The target is thiamine-phosphate synthase from Bacillota.

Target sequence: MGIKKDSVDYSLYLVTDRNILKGRDLFAAVEEAILGGVTLVQLREKEVSSKEFYNTALKMKQLTSHYGIPLIINDRLDIMLAVDAEGLHIGQEDLPLQAARKIIGADKILGYSVSNLDEAKQGKALGADYLGAGPVYYTGTKSDAGKPIGLEELKRIKDSVKIPVVAIGGINETNAAEVKQTGVDGIALVSAILGKQNTGAISRQLISLWKGN

Starting minibinder sequence: DPLAAYLRMSSREVNRNLRELIERYLRRAAERGRPADLRDLFLLFVRAGGAPADAFTDEELDAI

This is the structural model for those sequences.
């Protein structure tokens, strides 16, 4: 029984990065985060072989399916199809959005990275189901690679489209409340969750802040 | 073996080669006034071991 794309909860969107784990087990860290309140998971692998990515994605799909959490694959539409993940997320320098939609079909979730209003409108028009808008704040070691868009542009993006918008880039427990005030549908986090020894505890804190509990 | 070669590629390598191939193919399909068949292009790419875009001839792309 599959997850319907119009029912996805974007509130707390974990994006993986193996380097941040520093030897900790990826699946245990993600499982703890899910139990803590993560609502959506993106698997992101840039440097491992296609074989290793496939094997990781297969195990991650088993894990997320067990908890009823959607799995989004970053970039690799072939891996997404092969493990029957719920969706794909691509950026401005990846596969063209129209091509990705045609290949994965109408029922899979398709996310698109945007950093301004024009890109947001185009992403909606070309078939994205949600947008990842950012980077909202500076993201640490990525100097100048993606200048922050800030809360004002984030709000303009959200107000301009009628599809879910997830904020990403430099978000953590100290600034999530500011991001919530822009009206976006969720926050995507990498190091703010995976950089913590107890990913469950930080996830509980973040989802409580986001949902107002 | 092209499949073995493909399986050894990283996501960075796959994304680079596939993006360049799709862009070239879409330009050519548009110039010829033909609809694009991106699923068949993707299958050709995998069967070729994830080869760079310049490893494909215009004739191969026009046949898709």
């Amino acid at each position: 029984m599959g997850i319907k794309k119009d029912s996805v909860d974007y509130s707390l969107y974990l994006v993986t990065d193996r380097n941040i784990l520093k030897g900790r087990d990826l699946f245990a860290a993600v499982e703890e985060a899910i139990l803590g309140g993560v609502t959506l998971v993106q698997l992101r692998e840039k440097e491992v072989s296609s074989k290793e990515f496939y094997n990781t994605a297969l195990k991650m799909k088993q894990l997320t399916s067990h908890y009823g959490i959607p799995l989004i694959i970053n970039d690799r539409l072939d891996i997404m199809l092969a493990v029957d993940a719920e969706g794909l997320h691509i950026g401005q320098e990846d596969l063209p959005l129209q091509a990705a939609r045609k290949i994965i079909g109408a029922d899979k979730i398709l996310g698109y990275s945007v950093s301004n209003l024009d890109e947001a409108k185009q992403g909606k028009a070309l078939g994205a189901d949600y947008l990842g808008a950012g980077p909202v704040y500076y993201t640490g070691t990525k100097s100048d690679a993606g200048k922050p868009i800030g809360l004002e542009e984030l709000k303009r993006i959200k107000d301009s489209v009628k599809i879910p918008v997830v904020a990403i880039g430099g978000i953590n427990e100290t600034n999530a409340a500011e991001v919530k005030q822009t009206g976006v549908d969720g926050i995507a986090l990498v190091s703010a969750i995976l950089g913590k020894q107890n990913t469950g505890a930080i996830s509980r804190q973040l989802i409580s802040l986001w949902k107002g509990n | 073996d092209p499949l073995a070669a493909y399986l050894r590629m990283s996501s960075r390598e796959v994304n680079r080669n596939l993006r360049e191939l799709i862009e070239r193919y879409l330009r050519r399909a548009a110039e010829r006034g033909r609809p694009a068949d991106l699923r068949d292009l993707f299958l050709l790419f995998v069967r070729a071991g994830g080869a760079p875009a310049d490893a494909f001839t215009d004739e191969e792309l026009d046949a898709i």

Every structure and every effect on binding described here is a computational prediction, not a measurement.

## Leu7 to Arg

The first mutant changes leucine 7, in the binder's first helix, to arginine, and ranks about the same as the starting design. Both residues make backbone-to-backbone hydrogen bonds with the target's Ser50 and Lys51, which may be why the side chain matters little. The baseline, the best design so far and the parent of each mutant, stays unchanged.

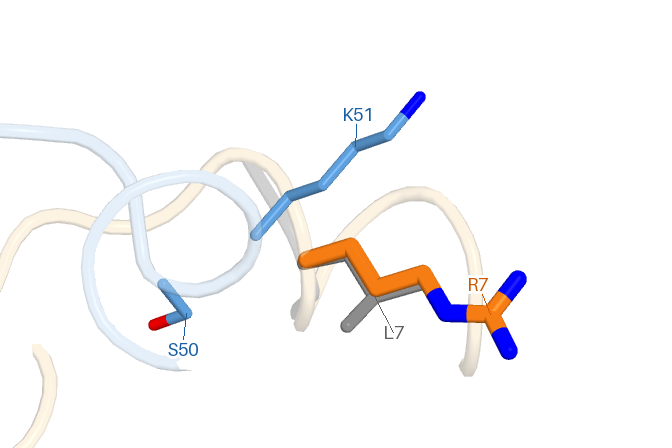
Leucine 7 to arginine beside target Ser50 and Lys51, with the old side chain gray, the new one orange and target residues blue. Each close-up shows one of several predicted models, with close polar atoms joined by dashes; the text counts only contacts that most of the models share.

## Ser11 to Ile

Changing serine 11, in the binder's second helix, to isoleucine is predicted to be harmful. The serine lies against the target's Lys46 and Arg76, and hydrogen-bonds to Arg76 and the backbone of Glu45. Isoleucine is bulkier and has no hydroxyl, and either could explain why the model cannot place this mutant reliably. Serine stays.

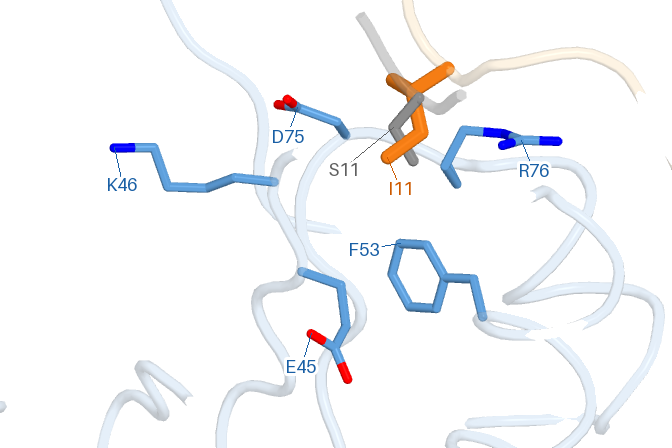
Serine 11 to isoleucine, with target Glu45, Lys46, Phe53, Asp75 and Arg76.

## Leu7 to Pro

Leucine 7 to proline is predicted to be harmless, though no improvement. The binder loses its hydrogen bonds from this position to target Ser50 and Lys51, along with some other contacts, including Tyr6's backbone bond to Ser50. Perhaps in compensation, binder Leu3, Arg19 and Phe42 gain contact with target Tyr54, Leu95 and Leu81, respectively. The baseline keeps leucine.

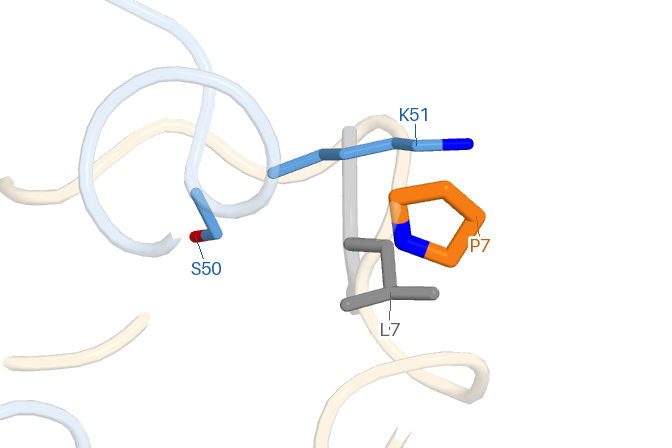
Leucine 7 to proline, next to target Ser50 and Lys51.

## Ser11 to Ala

With serine 11 changed to alanine, the design ranks worse and is set aside. No dependable bound arrangement emerges. Alanine is essentially serine without its hydroxyl, so crowding cannot be the explanation here. The likelier cause is the loss of hydrogen bonding to target Arg76 and the Glu45 backbone.

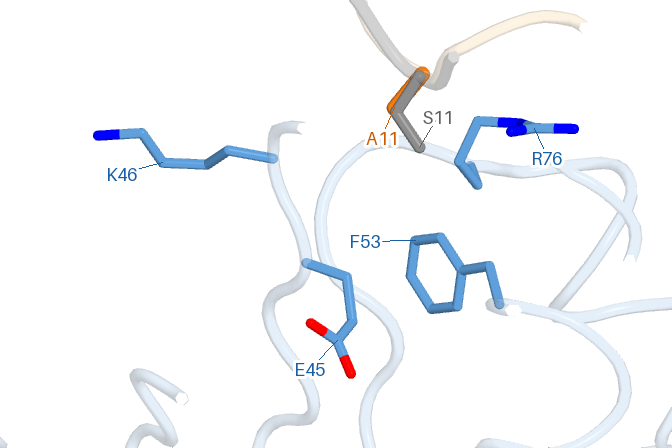
Serine 11 to alanine, with target Glu45, Lys46, Phe53 and Arg76.

## Phe42 to Glu

Mutating phenylalanine 42, in the binder's third helix, to glutamate is expected to reduce affinity. The ring rests against the target's Leu77 and Asp78, whereas the mutant's position on the target is uncertain. A carboxylate would plausibly be a poor partner for both, offering little to the leucine and repelling the aspartate. Phenylalanine is retained.

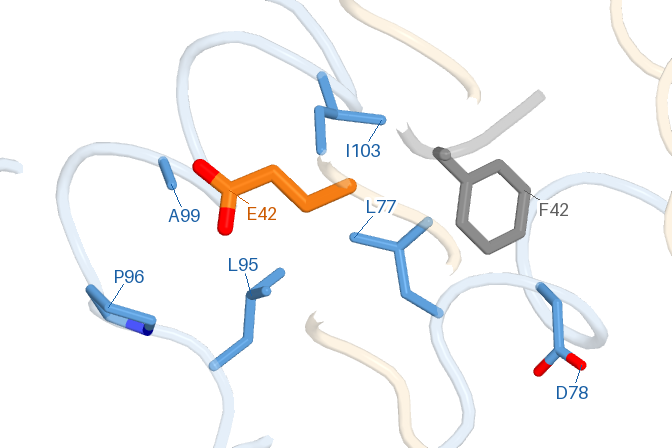
Phenylalanine 42 to glutamate, among target Leu77, Asp78, Leu95, Pro96, Ala99 and Ile103.

## Ser11 to Pro

The serine 11 to proline mutant is less likely to bind, by the model, and is not kept. It has no trustworthy docking to inspect. Like isoleucine and alanine, proline lacks the hydroxyl suited to the polar site around target Glu45 and Arg76, and it also gives up a backbone NH.

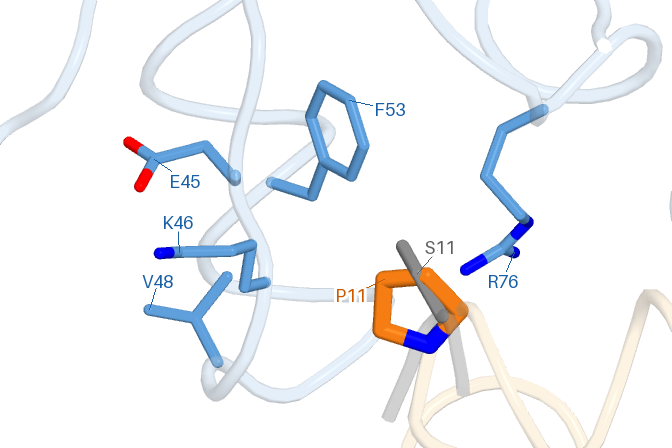
Serine 11 to proline, with target Glu45, Lys46, Val48, Phe53 and Arg76.

## Arg39 to Gln

Arginine 39 to glutamine, in the binder's third helix, is predicted to be helpful. The arginine only grazes target Ile103, while glutamine hydrogen-bonds to the backbone of target Lys102, and binder Phe42 gains contact with Ile103. A shorter, neutral amide may fit better here, and it avoids a positive charge near the lysine. This mutant becomes the baseline.

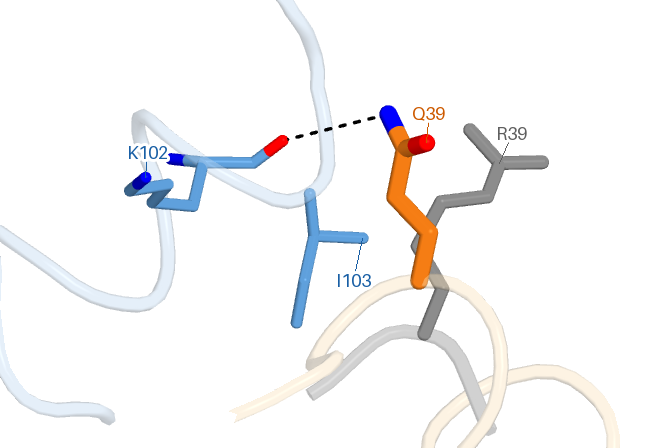
Arginine 39 to glutamine, beside target Lys102 and Ile103.

## Arg12 to Ala

Arginine 12 to alanine, in the binder's second helix, ranks far better. The arginine forms a salt bridge with target Glu47, and alanine makes no consistent contact at all. Binder Arg19 shifts its hydrogen bond from the backbone of target Glu93 to that of Asp94, while Ser11 and Asn15 each give up some packing.

These contacts do not explain so large a gain. An exposed salt bridge is often worth little, and alanine favors helices, but that is conjecture. Ala12 joins Gln39 in the baseline.

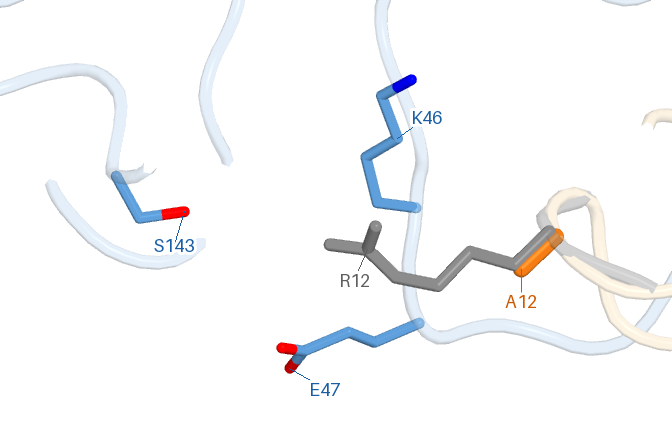
Arginine 12 to alanine, with target Lys46, Glu47 and Ser143.

## Ser10 to Thr

Serine 10 to threonine, in the loop before the binder's second helix, is expected to reduce affinity sharply. Both side chains merely brush the target's Val48 and Arg76, so the contacts offer no explanation. The extra methyl group might disturb the turn that positions Ser11. The baseline keeps serine.

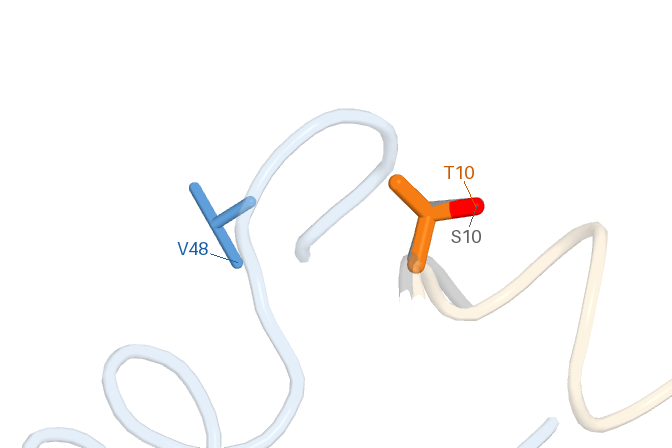
Serine 10 to threonine, near target Val48.

## Ser11 to Ala and Arg19 to Gln

Combining serine 11 to alanine with arginine 19 to glutamine, both in the second helix, makes the design far less likely to bind, by the model. In the baseline, Ser11 hydrogen-bonds to target Arg76, and Arg19 lies along target Asp94 and bonds to its backbone. The mutant cannot be placed with any certainty. Ala11 is already unfavorable alone, but on an earlier baseline, so the share due to Gln19 is unknown. Neither is kept.

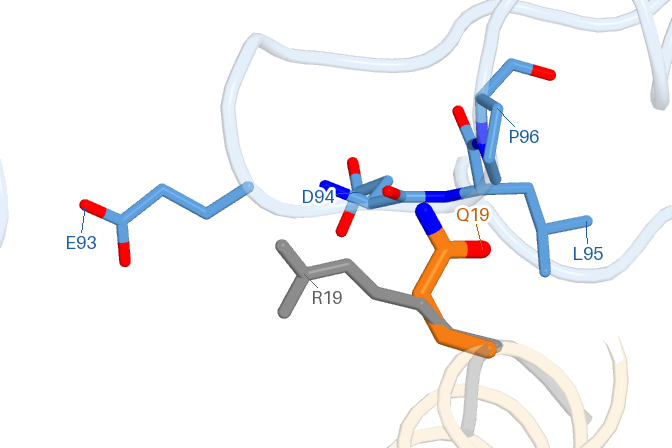
Arginine 19 to glutamine, with the mutant laid onto the earlier design's pose, near target Glu93, Asp94, Leu95 and Pro96.

## Leu7 to Val

Replacing leucine 7 with valine is predicted to be very harmful, and leucine stays. In this baseline the leucine leans on target Lys51 as well as making its backbone bonds, and with valine the model finds no convincing complex. Valine's branching close to the backbone might disturb the helix, but proline's earlier tolerance argues against so simple a story. The position may instead have become more demanding as the baseline changed.

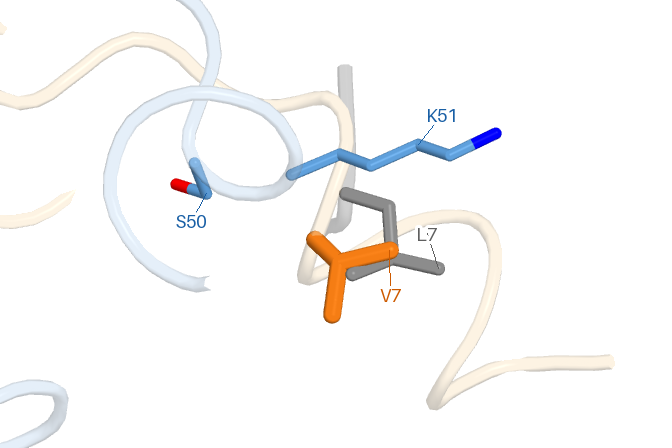
Leucine 7 to valine, next to target Ser50 and Lys51.

## Leu38 to Ile

The mutant with leucine 38 changed to isoleucine, in the third helix, ranks far worse. Leucine nestles against the target's Ala99, Lys102 and Ile103. Isoleucine keeps only the Ile103 contact, and binder Phe42 loses touch with target Leu81. The two side chains are equally large and similarly hydrophobic, so shape probably matters here. Leucine remains.

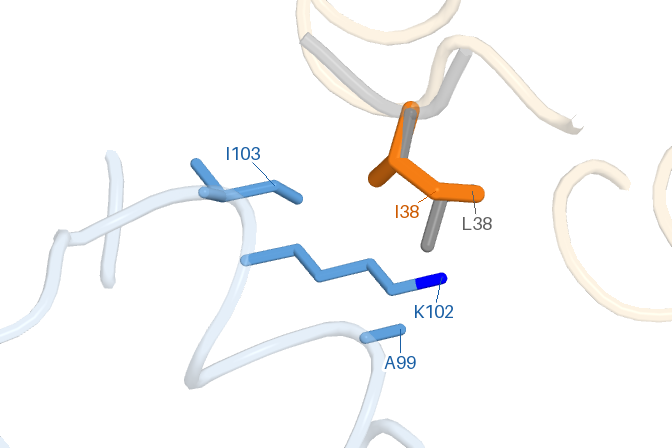
Leucine 38 to isoleucine, against target Ala99, Lys102 and Ile103.

## Arg19 to Ala and Ile22 to Thr

Together, arginine 19 to alanine and isoleucine 22 to threonine are expected to reduce affinity greatly. These second-helix residues meet the target's Asp94 and Ala99, respectively, and the mutant has no well-defined placement. Alanine removes a side chain able to hydrogen-bond, and threonine makes a hydrophobic contact smaller and more polar. Either could be responsible, and neither is carried forward.

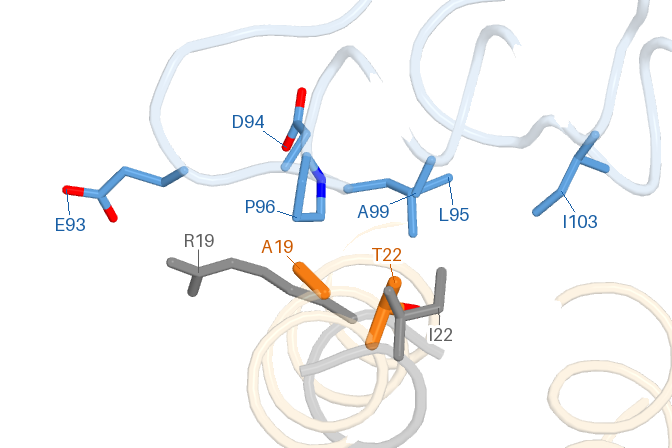
Arginine 19 to alanine and isoleucine 22 to threonine, with target Glu93, Asp94, Leu95, Pro96, Ala99 and Ile103.

## Val14 to Trp

Valine 14 to tryptophan, in the second helix, leaves the design far less likely to bind, by the model. Valine sits against target Arg76. Tryptophan keeps that contact, reaches Leu77 and Asp78, and hydrogen-bonds to Asp78, while binder Tyr6, Ser11 and Asn15 also gain contacts. Nothing there accounts for the drop, though the large ring may be accommodated only with strain. Valine stays.

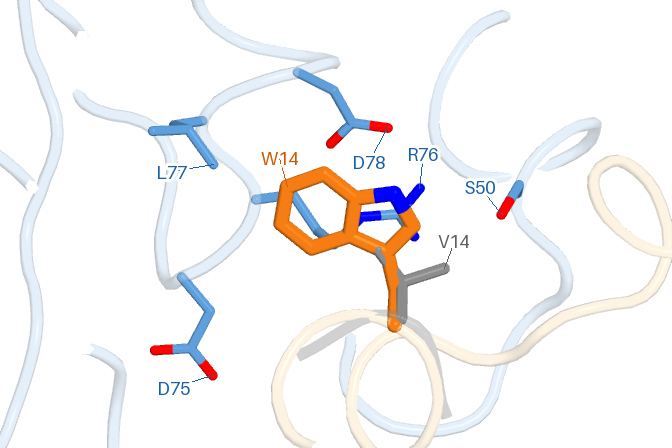
Valine 14 to tryptophan, with target Ser50, Asp75, Arg76, Leu77 and Asp78.

## Ser11 to Asn

Serine 11 to asparagine ranks far worse and is dropped. The baseline's serine touches and hydrogen-bonds to target Arg76, while this mutant finds no reliable seat on the target. Asparagine can form hydrogen bonds too, so polarity alone appears insufficient. Taken with isoleucine, alanine and proline, it suggests that the site needs both serine's hydroxyl and its small size.

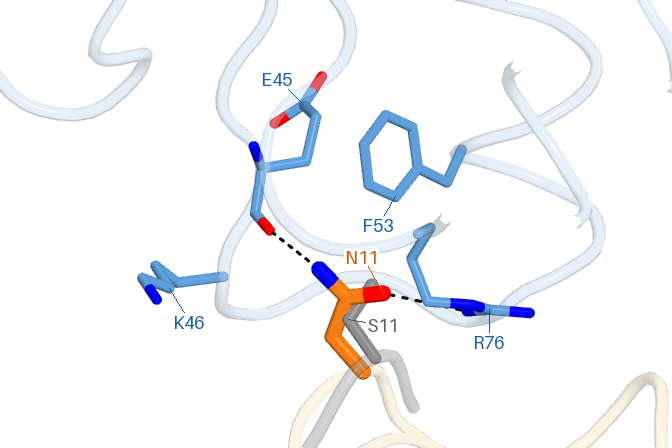
Serine 11 to asparagine, with target Glu45, Lys46, Phe53 and Arg76.

## Asp40 to Gly and Gly50 to Ala

Aspartate 40 to glycine in the binder's third helix, paired with glycine 50 to alanine in a binder loop, is expected to enhance affinity. Neither position makes lasting contact with the target, before or after. Elsewhere, binder Tyr6 gains contact with target Ser50 and a hydrogen bond to Arg76, while binder Arg19 loses its bond to the Asp94 backbone. The benefit is presumably indirect, through the binder's own conformation, and cannot be assigned to either mutation. Both enter the baseline.

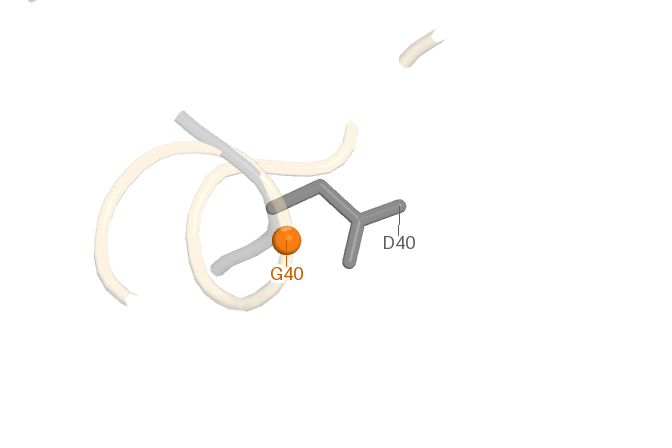
Aspartate 40 to glycine, with no target residue close enough to be drawn.

## Val14 to Ala

Changing valine 14 to alanine is predicted to be strongly harmful. Alanine scarcely reaches target Arg76, against which valine sits, and binder Gln39 loses its packing with target Ile103. Since tryptophan also fares badly, the position seems to need a medium-sized side chain that meets the arginine without crowding it. The baseline keeps valine.

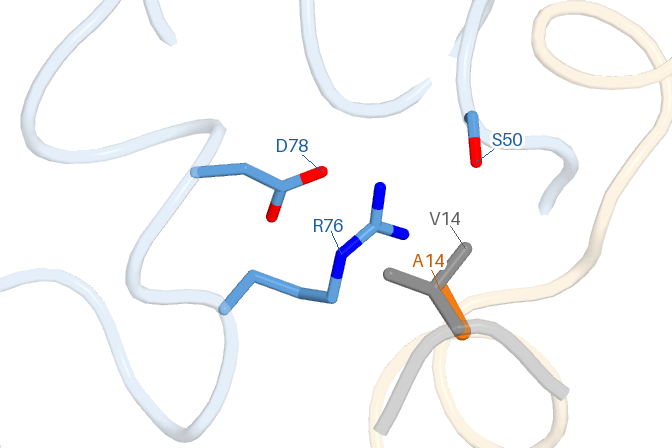
Valine 14 to alanine, with target Ser50, Arg76 and Asp78.

## Arg19 to Ser and Leu38 to Glu

With arginine 19 changed to serine and leucine 38 to glutamate, the design ranks far worse. Arg19 by now only skims target residues 93 to 95, whereas serine hydrogen-bonds to the Leu95 backbone. Glutamate keeps leucine's contacts with target Ala99, Lys102 and Ile103, and binder Ser11 and Ile22 gain others. The contacts therefore leave the drop unexplained. Placing a charge against Ala99 and Ile103 may be costly, but the two mutations cannot be separated. Neither is kept.

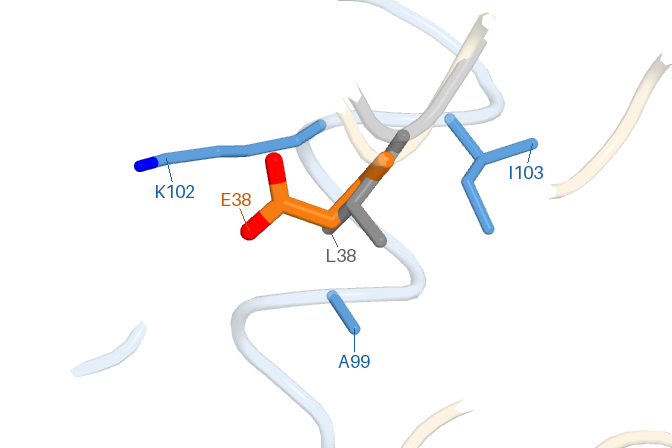
Leucine 38 to glutamate, against target Ala99, Lys102 and Ile103.

## What the target wants

The best design carries arginine 12 to alanine, arginine 39 to glutamine, aspartate 40 to glycine and glycine 50 to alanine. It ranks far better than the start, and its interface is predicted with confidence.

Final sequence: DPLAAYLRMSSAEVNRNLRELIERYLRRAAERGRPADLQGLFLLFVRAGAAPADAFTDEELDAI

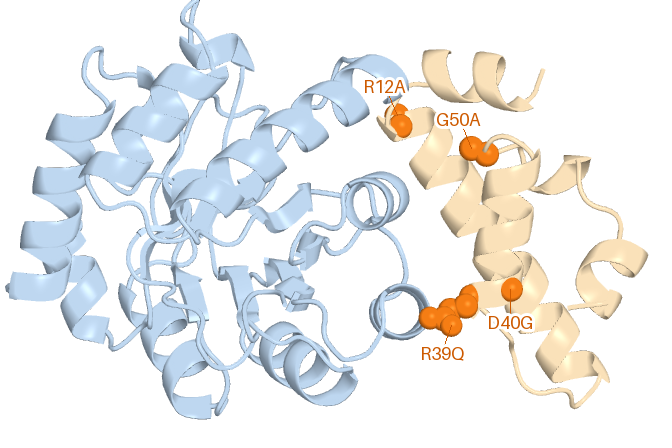
The final complex, with the target pale blue, the binder pale orange and the side chains that differ from the start as orange spheres.

The predictions favor a binder that grips a polar site around target Ser50 and Arg76. Binder Tyr6, Leu7 and Met9 hydrogen-bond to Ser50 through backbone atoms, and Tyr6 also bonds to Arg76 and Asp78. Arg76 is best met by a small hydroxyl side chain at binder position 11 and a medium hydrophobic one at 14, namely serine and valine. Serine is preferred at 10 and alanine at 12, even at the cost of a salt bridge.

They also favor covering the target's largely hydrophobic patch of Leu77, Leu81, Leu95, Ala99 and Ile103 with binder Leu18, Ile22, Leu38 and Phe42. At its edge, neutral Gln39 bonds to the backbone of target Lys102 and Ile103. The role of binder Arg19 remains unresolved, because it never changes alone.

The changes to avoid, by these predictions, are replacing Ser11, making position 14 much larger or smaller, and putting an acid at 42 or possibly 38. Even the conservative swaps to valine at 7, threonine at 10 and isoleucine at 38 rank far worse, so fit appears to count for more here than chemical similarity or extra contacts.